Client: A lysine on one of the target's helices sits between two aspartates of my nanobody. The target is a response regulatory domain-containing protein from Candidatus Amesbacteria.

Target sequence: MSEIEKAVIVLIEDDAENARKIRDILHQGGHAIIEELCWVATAMNAVDTFEELGVNVVLLDRDIFGGNIVDAGFISRTREFAPGVRIIGTAADPIEEVDVDLTKKGIEKLNEVITILLDKKG

Starting nanobody: QVQLVESGGGLVQAGGSLRLSCAASRSISSLFLMGWYRQAPGKQRELVADIFSTGRADYADSVKGRFTIARDNAKNTAYLQMNSLKPEDTAVYYCNAEDLERPNSELWGQGTQVTVSS

Backbone model:
Amino acid sequence: MSEIEKAVIVLIEDDAENARKIRDILHQGGHAIIEELCWVATAMNAVDTFEELGVNVVLLDRDIFGGNIVDAGFISRTREFAPGVRIIGTAADPIEEVDVDLTKKGIEKLNEVITILLDKKG
Amino acid sequence: QVQLVESGGGLVQAGGSLRLSCAASRSISSLFLMGWYRQAPGKQRELVADIFSTGRADYADSVKGRFTIARDNAKNTAYLQMNSLKPEDTAVYYCNAEDLERPNSELWGQGTQVTVSS
Repeated sequence: MSEIEKAVIVLIEDDAENARKIRDILHQGGHAIIEELCWVATAMNAVDTFEELGVNVVLLDRDIFGGNIVDAGFISRTREFAPGVRIIGTAADPIEEVDVDLTKKGIEKLNEVITILLDKKG
Repeated sequence: QVQLVESGGGLVQAGGSLRLSCAASRSISSLFLMGWYRQAPGKQRELVADIFSTGRADYADSVKGRFTIARDNAKNTAYLQMNSLKPEDTAVYYCNAEDLERPNSELWGQGTQVTVSS
């Protein structure tokens, strides 16, 4: 019997309709978002708290309030300070540095991807 | 590097069946999503079906009830059973996979021709 880690999810998204769609999909899979962040500066600062809060999944948009969060170094900072965090790209255009990018495959696959990424079988 | 090897394409009459196979060329277990796309002349490549390593499958509306995707996780092989084939199913079928250990690698096969004659 496989053991699946509980998802502790941060959503980085500034579009209210996209955030609602993602919340609805995650709720159908039994997941909840512990924090929604819509500003580059706030998201960059939040990285410092990911480990202590037990964050293991980030759903990442690229262009949010304050600019391009990938160009701001969000992914590299997360890899350095919270290396256990899995990053799923949910932007309109693909993000190359993420663990899984769902731009082309669709956010409907979110729950299964989260299950796969957090599966401790090994 | 991983290569995808397709087999099972060919010429079949309408109403017939074919079974496509797609195997990864190396012994790897990290292909979390495998699937099939198709492209007819003059059209964009479209998803036909895909299947997660967990066994959950998704299908395009145009093939639901006629096609079945399956995978053997130990062999990293996906199978597409195509029943009740129609001339509209004529296309080059491409295998695709996603690898957790090499994100964004976009693994594609070379394609296999399926031709359905009326």

Consultant: That is the target's Lys109, numbering each chain sequentially rather than by an antibody scheme. It forms salt bridges with the binder's Asp50 and Asp58. The site also includes Glu112 and Ile116 on that helix, and a loop bearing Val100, Lys104 and Lys105. Every structure and outcome here is computed, with nothing measured. Each variant is built on the best design so far, the reference, and compared with it.

Client: What does D50F in CDR2 do?

Consultant: Predicted binding is far weaker. Asp50 pairs with the target's Lys109, whereas phenylalanine finds no lasting partner and the nanobody docks differently. Losing the negative charge beside that lysine is the likely cause.

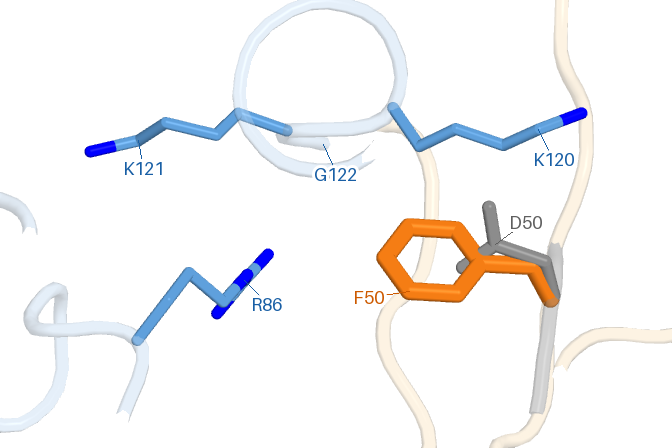
D50F, with the old binder overlaid on the new pose near target Arg86, Lys120, Lys121 and Gly122; old side chains are gray, new ones orange and target residues blue. Here and below, any dashes link polar atoms that lie close in one sampled model; only those that persist from model to model count as bonds in the text.

Client: And L100G with E106K, both in CDR3?

Consultant: The pair is expected to hurt badly, and no reliable pose emerges. The binder's Leu100 only grazes target Val100, Ile116 and Leu117, while its Glu106 forms a salt bridge with Lys104. Putting a positive charge opposite that lysine is suspect, but glycine may also loosen the loop.

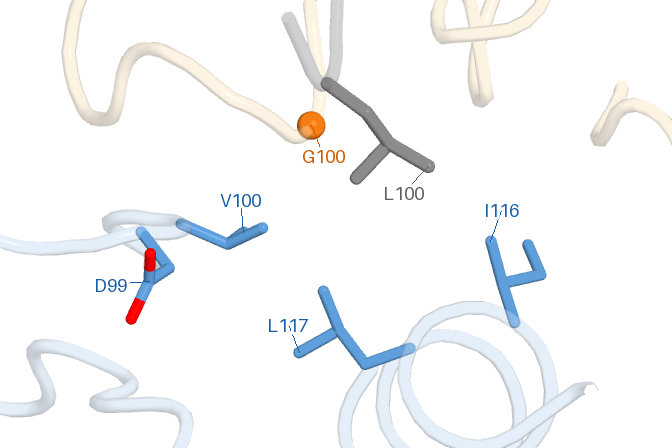
L100G, overlaid on the earlier pose, with target Asp99, Val100, Ile116 and Leu117.

Client: How about S53G in CDR2?

Consultant: It outperforms the reference in silico and replaces it. Ser53 only brushes the target's Ile116, and glycine makes no stable contact, but the pose shifts. In CDR1, Ser30 now meets Ile116 and Leu31 rests against Val100 and Val113, while Phe32 leaves Val100 and Ile116. Framework Tyr37 loses its hydrogen bond to Lys105. Removing the side chain may let the binder settle better over this hydrophobic patch.

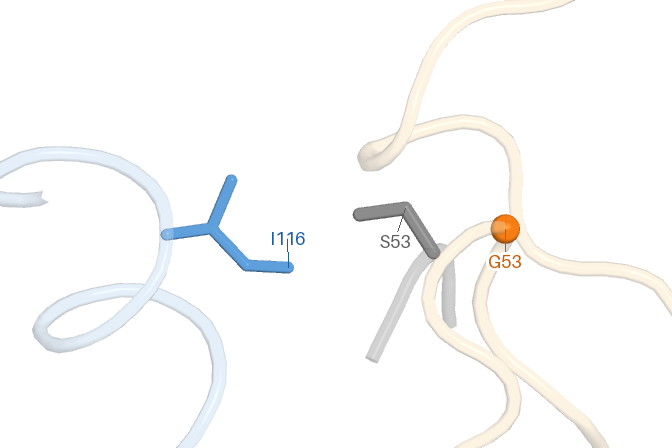
S53G beside target Ile116.

Client: With Gly53 in place, what about T54I and N96G?

Consultant: Predicted affinity is much lower, with no dependable placement. In CDR2, Thr54 hydrogen-bonds to the target's Glu112 and touches Ile116; in CDR3, Asn96 hydrogen-bonds to Lys105. Neither new side chain can make such a bond, so either loss could be responsible.

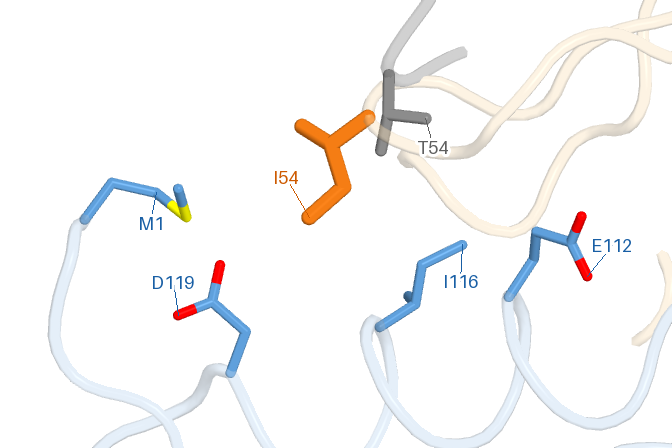
T54I with target Met1, Glu112, Ile116 and Asp119.

Client: What happens with L31Y and E106D?

Consultant: That variant is far inferior by the score. Leu31 covers target Val100, Val113 and Ile116, but tyrosine keeps only Ile116. Glu106, now bridging to Lys105 and lying against Lys104, becomes an aspartate that bridges to Lys104 instead. The binder's Leu100 also loses its backbone hydrogen bond with Asp101 and its contact with Leu102. A poorly fitting ring or a shorter acid could each contribute.

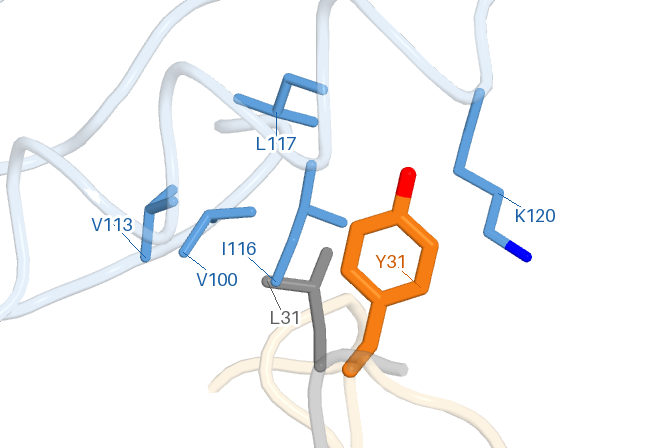
L31Y with target Val100, Val113, Ile116, Leu117 and Lys120.

Client: And F32Y alone, in CDR1?

Consultant: It underperforms heavily in silico. Phe32 has no persistent contact in the reference, whereas tyrosine reaches the target's Val100, Val113 and Ile116. The pose shifts, Leu31 loses both valines and Ser30 loses Ile116. Tyr37 regains its bond to Lys105, to no avail. The tyrosine seems to displace a leucine that suits the patch better.

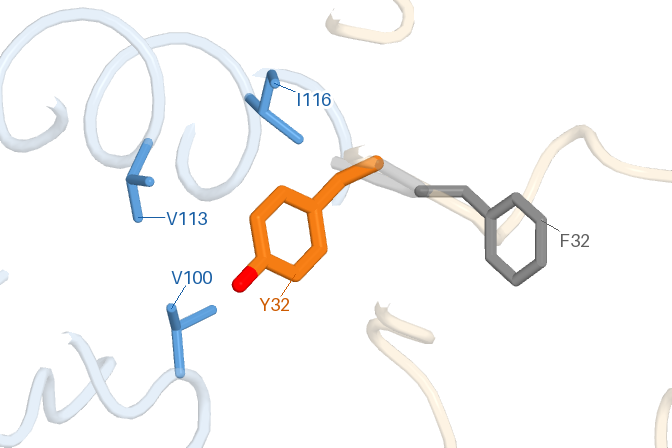
F32Y, with the old binder overlaid on the new pose, beside target Val100, Val113 and Ile116.

Client: What of F52N in CDR2?

Consultant: Predicted binding weakens sharply, and the model cannot place the binder with confidence. Phe52 lies across the target's Lys109, Glu112, Val113 and Ile116. A small polar asparagine probably cannot cover that stretch of helix.

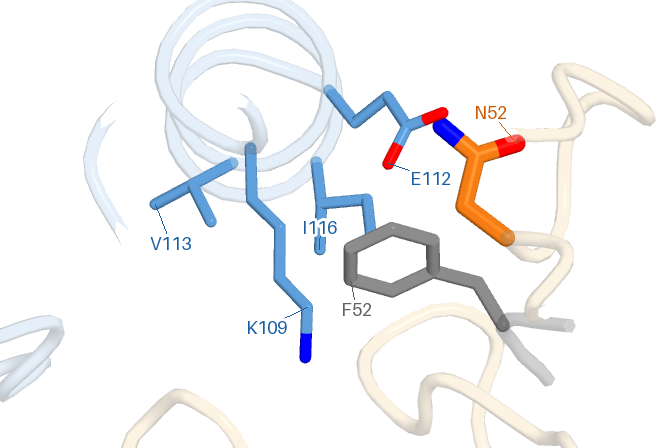
F52N with target Lys109, Glu112, Val113 and Ile116.

Client: Suppose we combine L33D and F52W?

Consultant: Together they are expected to hurt greatly, leaving no trustworthy pose. Leu33 in CDR1 leans on target Lys105 and Lys109. Aspartate complements their charge but offers little to their hydrocarbon stems, and tryptophan may be too bulky for Phe52's place on the helix. Their effects cannot be separated here.

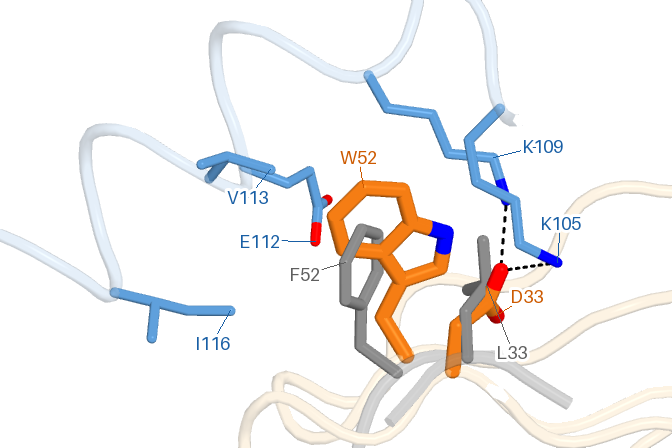
F52W and L33D with target Lys105, Lys109, Glu112, Val113 and Ile116.

Client: How do R56N and L100K fare?

Consultant: Far below the reference in predicted affinity, and the docking is uncertain. Arg56 in CDR2 rests against the target's Glu112. The binder's Leu100 contacts Leu102 and Lys105 and makes a backbone hydrogen bond with Asp101. A lysine there might be repelled by Lys105, though the shorter asparagine could also matter.

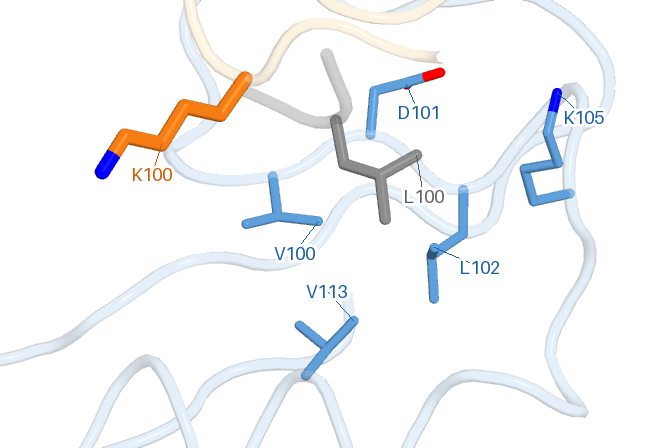
L100K, overlaid on the earlier pose, with target Val100, Asp101, Leu102, Lys105 and Val113.

Client: And D50K with P103N?

Consultant: By the score this is far inferior, with no convincing complex. Lysine puts a like charge where Asp50 pairs with the target's Lys109, which fits the earlier result for phenylalanine. Replacing Pro103, which sits against target Glu96, may also make CDR3 less rigid.

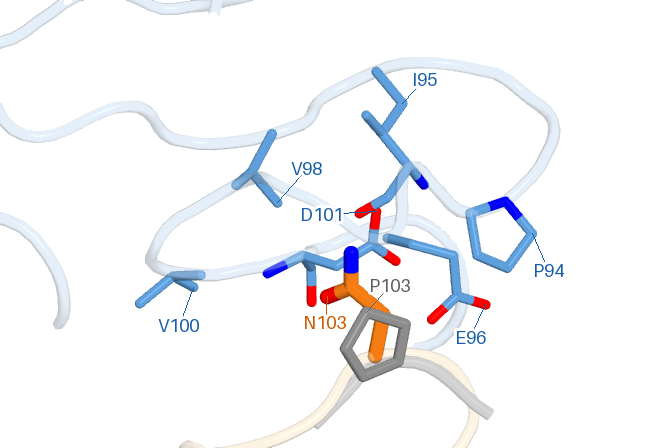
P103N, overlaid on the earlier pose, with target Pro94, Ile95, Glu96, Val98, Val100 and Asp101.

Client: What about L33Q and N96D?

Consultant: Predicted binding is much weaker, and the pose is unresolved. The variant replaces both Leu33, against target Lys105 and Lys109, and Asn96, hydrogen-bonded to Lys105. An acid near lysine looks attractive, but it would join the binder's Glu98 and Glu106 there and might crowd negative charge. Making position 33 polar could equally be the problem.

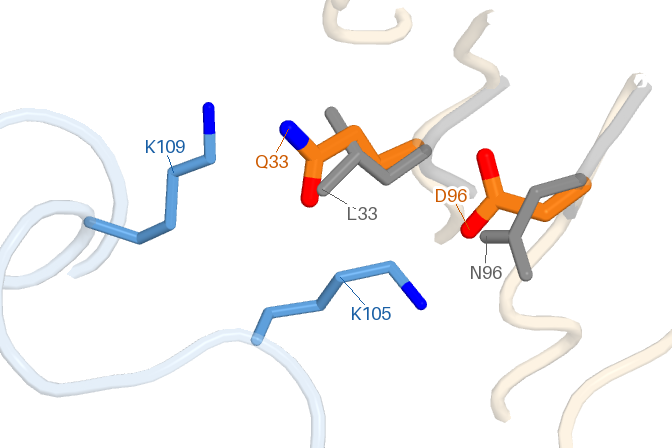
L33Q and N96D, overlaid on the earlier pose, with target Lys105 and Lys109.

Client: What do S30N and R56Q do?

Consultant: They are expected to help, and this variant becomes the reference. Asn30 touches the target's Ile116 as serine does, and Gln56 lies against Glu112 as arginine does. The contacts do not explain the gain, and neither change can take the credit alone.

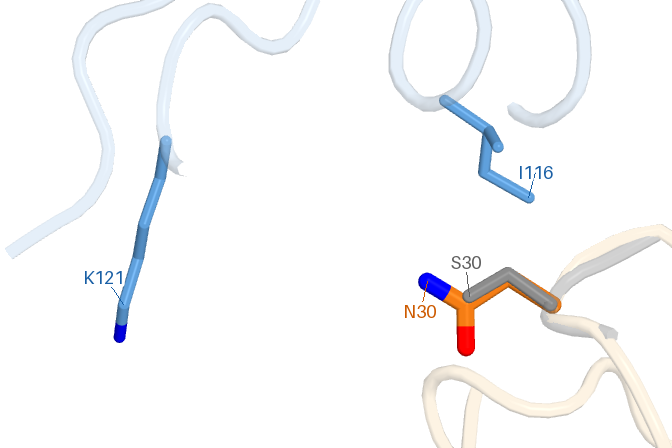
S30N with target Ile116 and Lys121.

Client: From there, T54S and Q56Y?

Consultant: Predicted affinity is lower. Serine keeps Thr54's contact with the target's Ile116 but loses the hydrogen bond to Glu112, while tyrosine still meets Glu112. In CDR3, Leu100 parts from Leu102 and Lys105, and Asn104 loses its hydrogen bond to Glu96. Threonine's methyl may help aim its hydroxyl, or the larger tyrosine may nudge the binder.

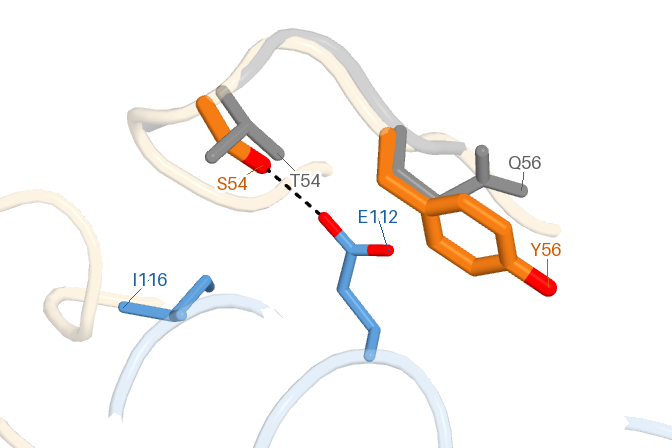
T54S and Q56Y with target Glu112 and Ile116.

Client: And L100I with N104G in CDR3?

Consultant: This one underperforms by a wide margin in silico. Isoleucine touches only the target's Val100, giving up leucine's backbone bond to Asp101 and its contacts with Leu102 and Lys105. Glycine loses Asn104's hold on Pro94 and Glu96, and the binder's Pro103 also leaves Glu96. Between them, the changes appear to loosen CDR3 from the target's loop.

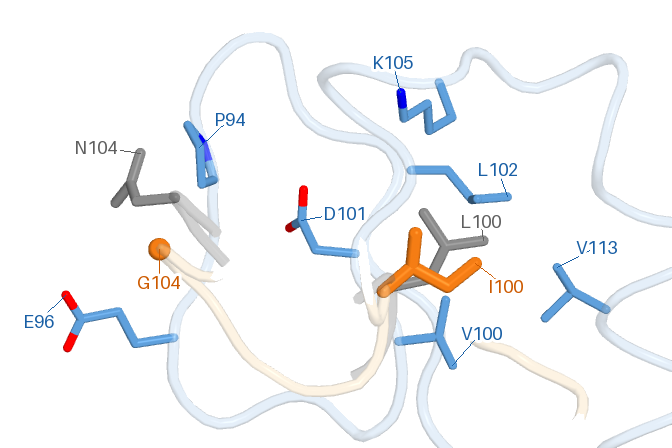
L100I and N104G with target Pro94, Glu96, Val100, Asp101, Leu102, Lys105 and Val113.

Client: What does F52I give?

Consultant: Much weaker predicted binding. Isoleucine keeps the target's Glu112 but not Lys109, Val113 or Ile116, and the binder's Leu33, Asn96 and Glu98 each lose a contact with Lys105. Hydrophobicity alone seems insufficient; the breadth of the flat ring probably matters.

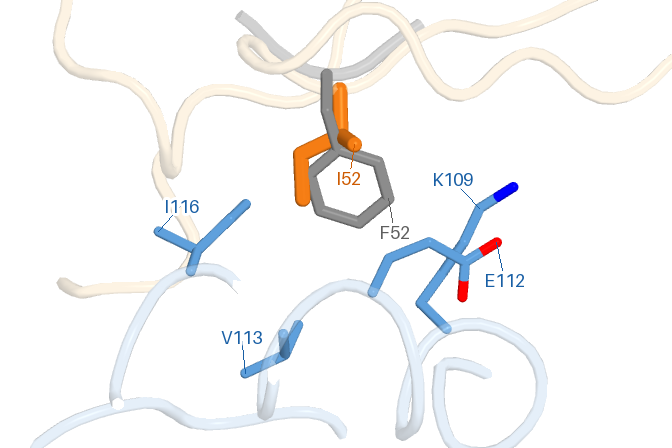
F52I with target Lys109, Glu112, Val113 and Ile116.

Client: And D50E with D58S in CDR2?

Consultant: The combination is expected to hurt severely. Glu50 retains the salt bridge to the target's Lys109, but Ser58 loses the one Asp58 makes. The links from Thr54 to Glu112, Glu98 to Lys105 and Asn30 to Ile116 also go, although Leu31 gains Leu117. Lys109 may need both acids, or the longer glutamate may push the binder out of register.

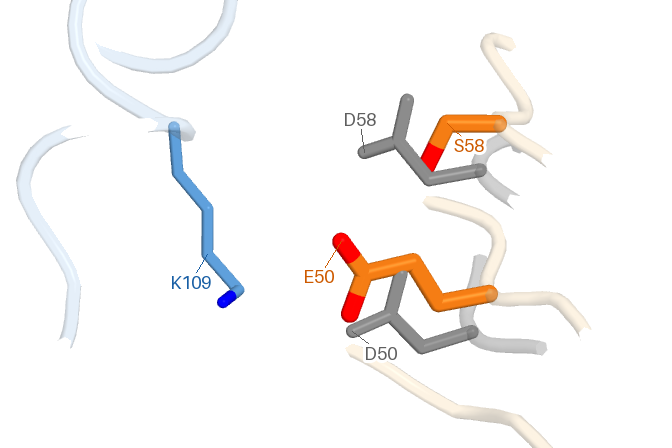
D50E and D58S with target Lys109.

Client: Which design is best overall?

Consultant: The one carrying S53G, S30N and R56Q. It is far superior to the start by the score, and its interface is predicted with confidence.

Final nanobody: QVQLVESGGGLVQAGGSLRLSCAASRSISNLFLMGWYRQAPGKQRELVADIFGTGQADYADSVKGRFTIARDNAKNTAYLQMNSLKPEDTAVYYCNAEDLERPNSELWGQGTQVTVSS

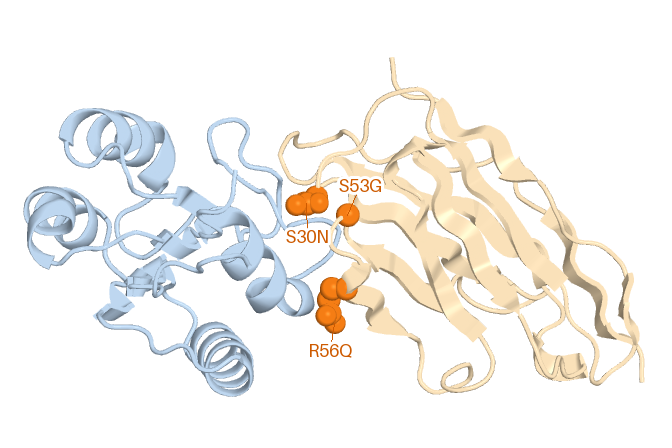
The final complex, with the target pale blue, the binder pale orange and side chains that differ from the start as orange spheres.

Client: So what does this target want from a binder?

Consultant: The predictions favor acids facing its lysines: Asp50 and Asp58 at Lys109, and Glu98 and Glu106 around Lys104 and Lys105, with Leu33 and a neutral Asn96 also meeting Lys105. They favor Phe52 across the helix, Leu31 on the patch of Val100, Val113 and Ile116, and Thr54 hydrogen-bonded to Glu112. Glycine at binder position 53 appears to permit this fit, with Asn30 and Gln56 favored as a pair. Along the target's loop, they favor keeping the binder's Leu100, Pro103 and Asn104.

They argue against removing Asp50's charge, shrinking Phe52 or putting tyrosine at position 32. Placing lysines opposite the target's own, or polar residues at position 33, also looks unwise, though that evidence, like much of the rest, comes from paired changes.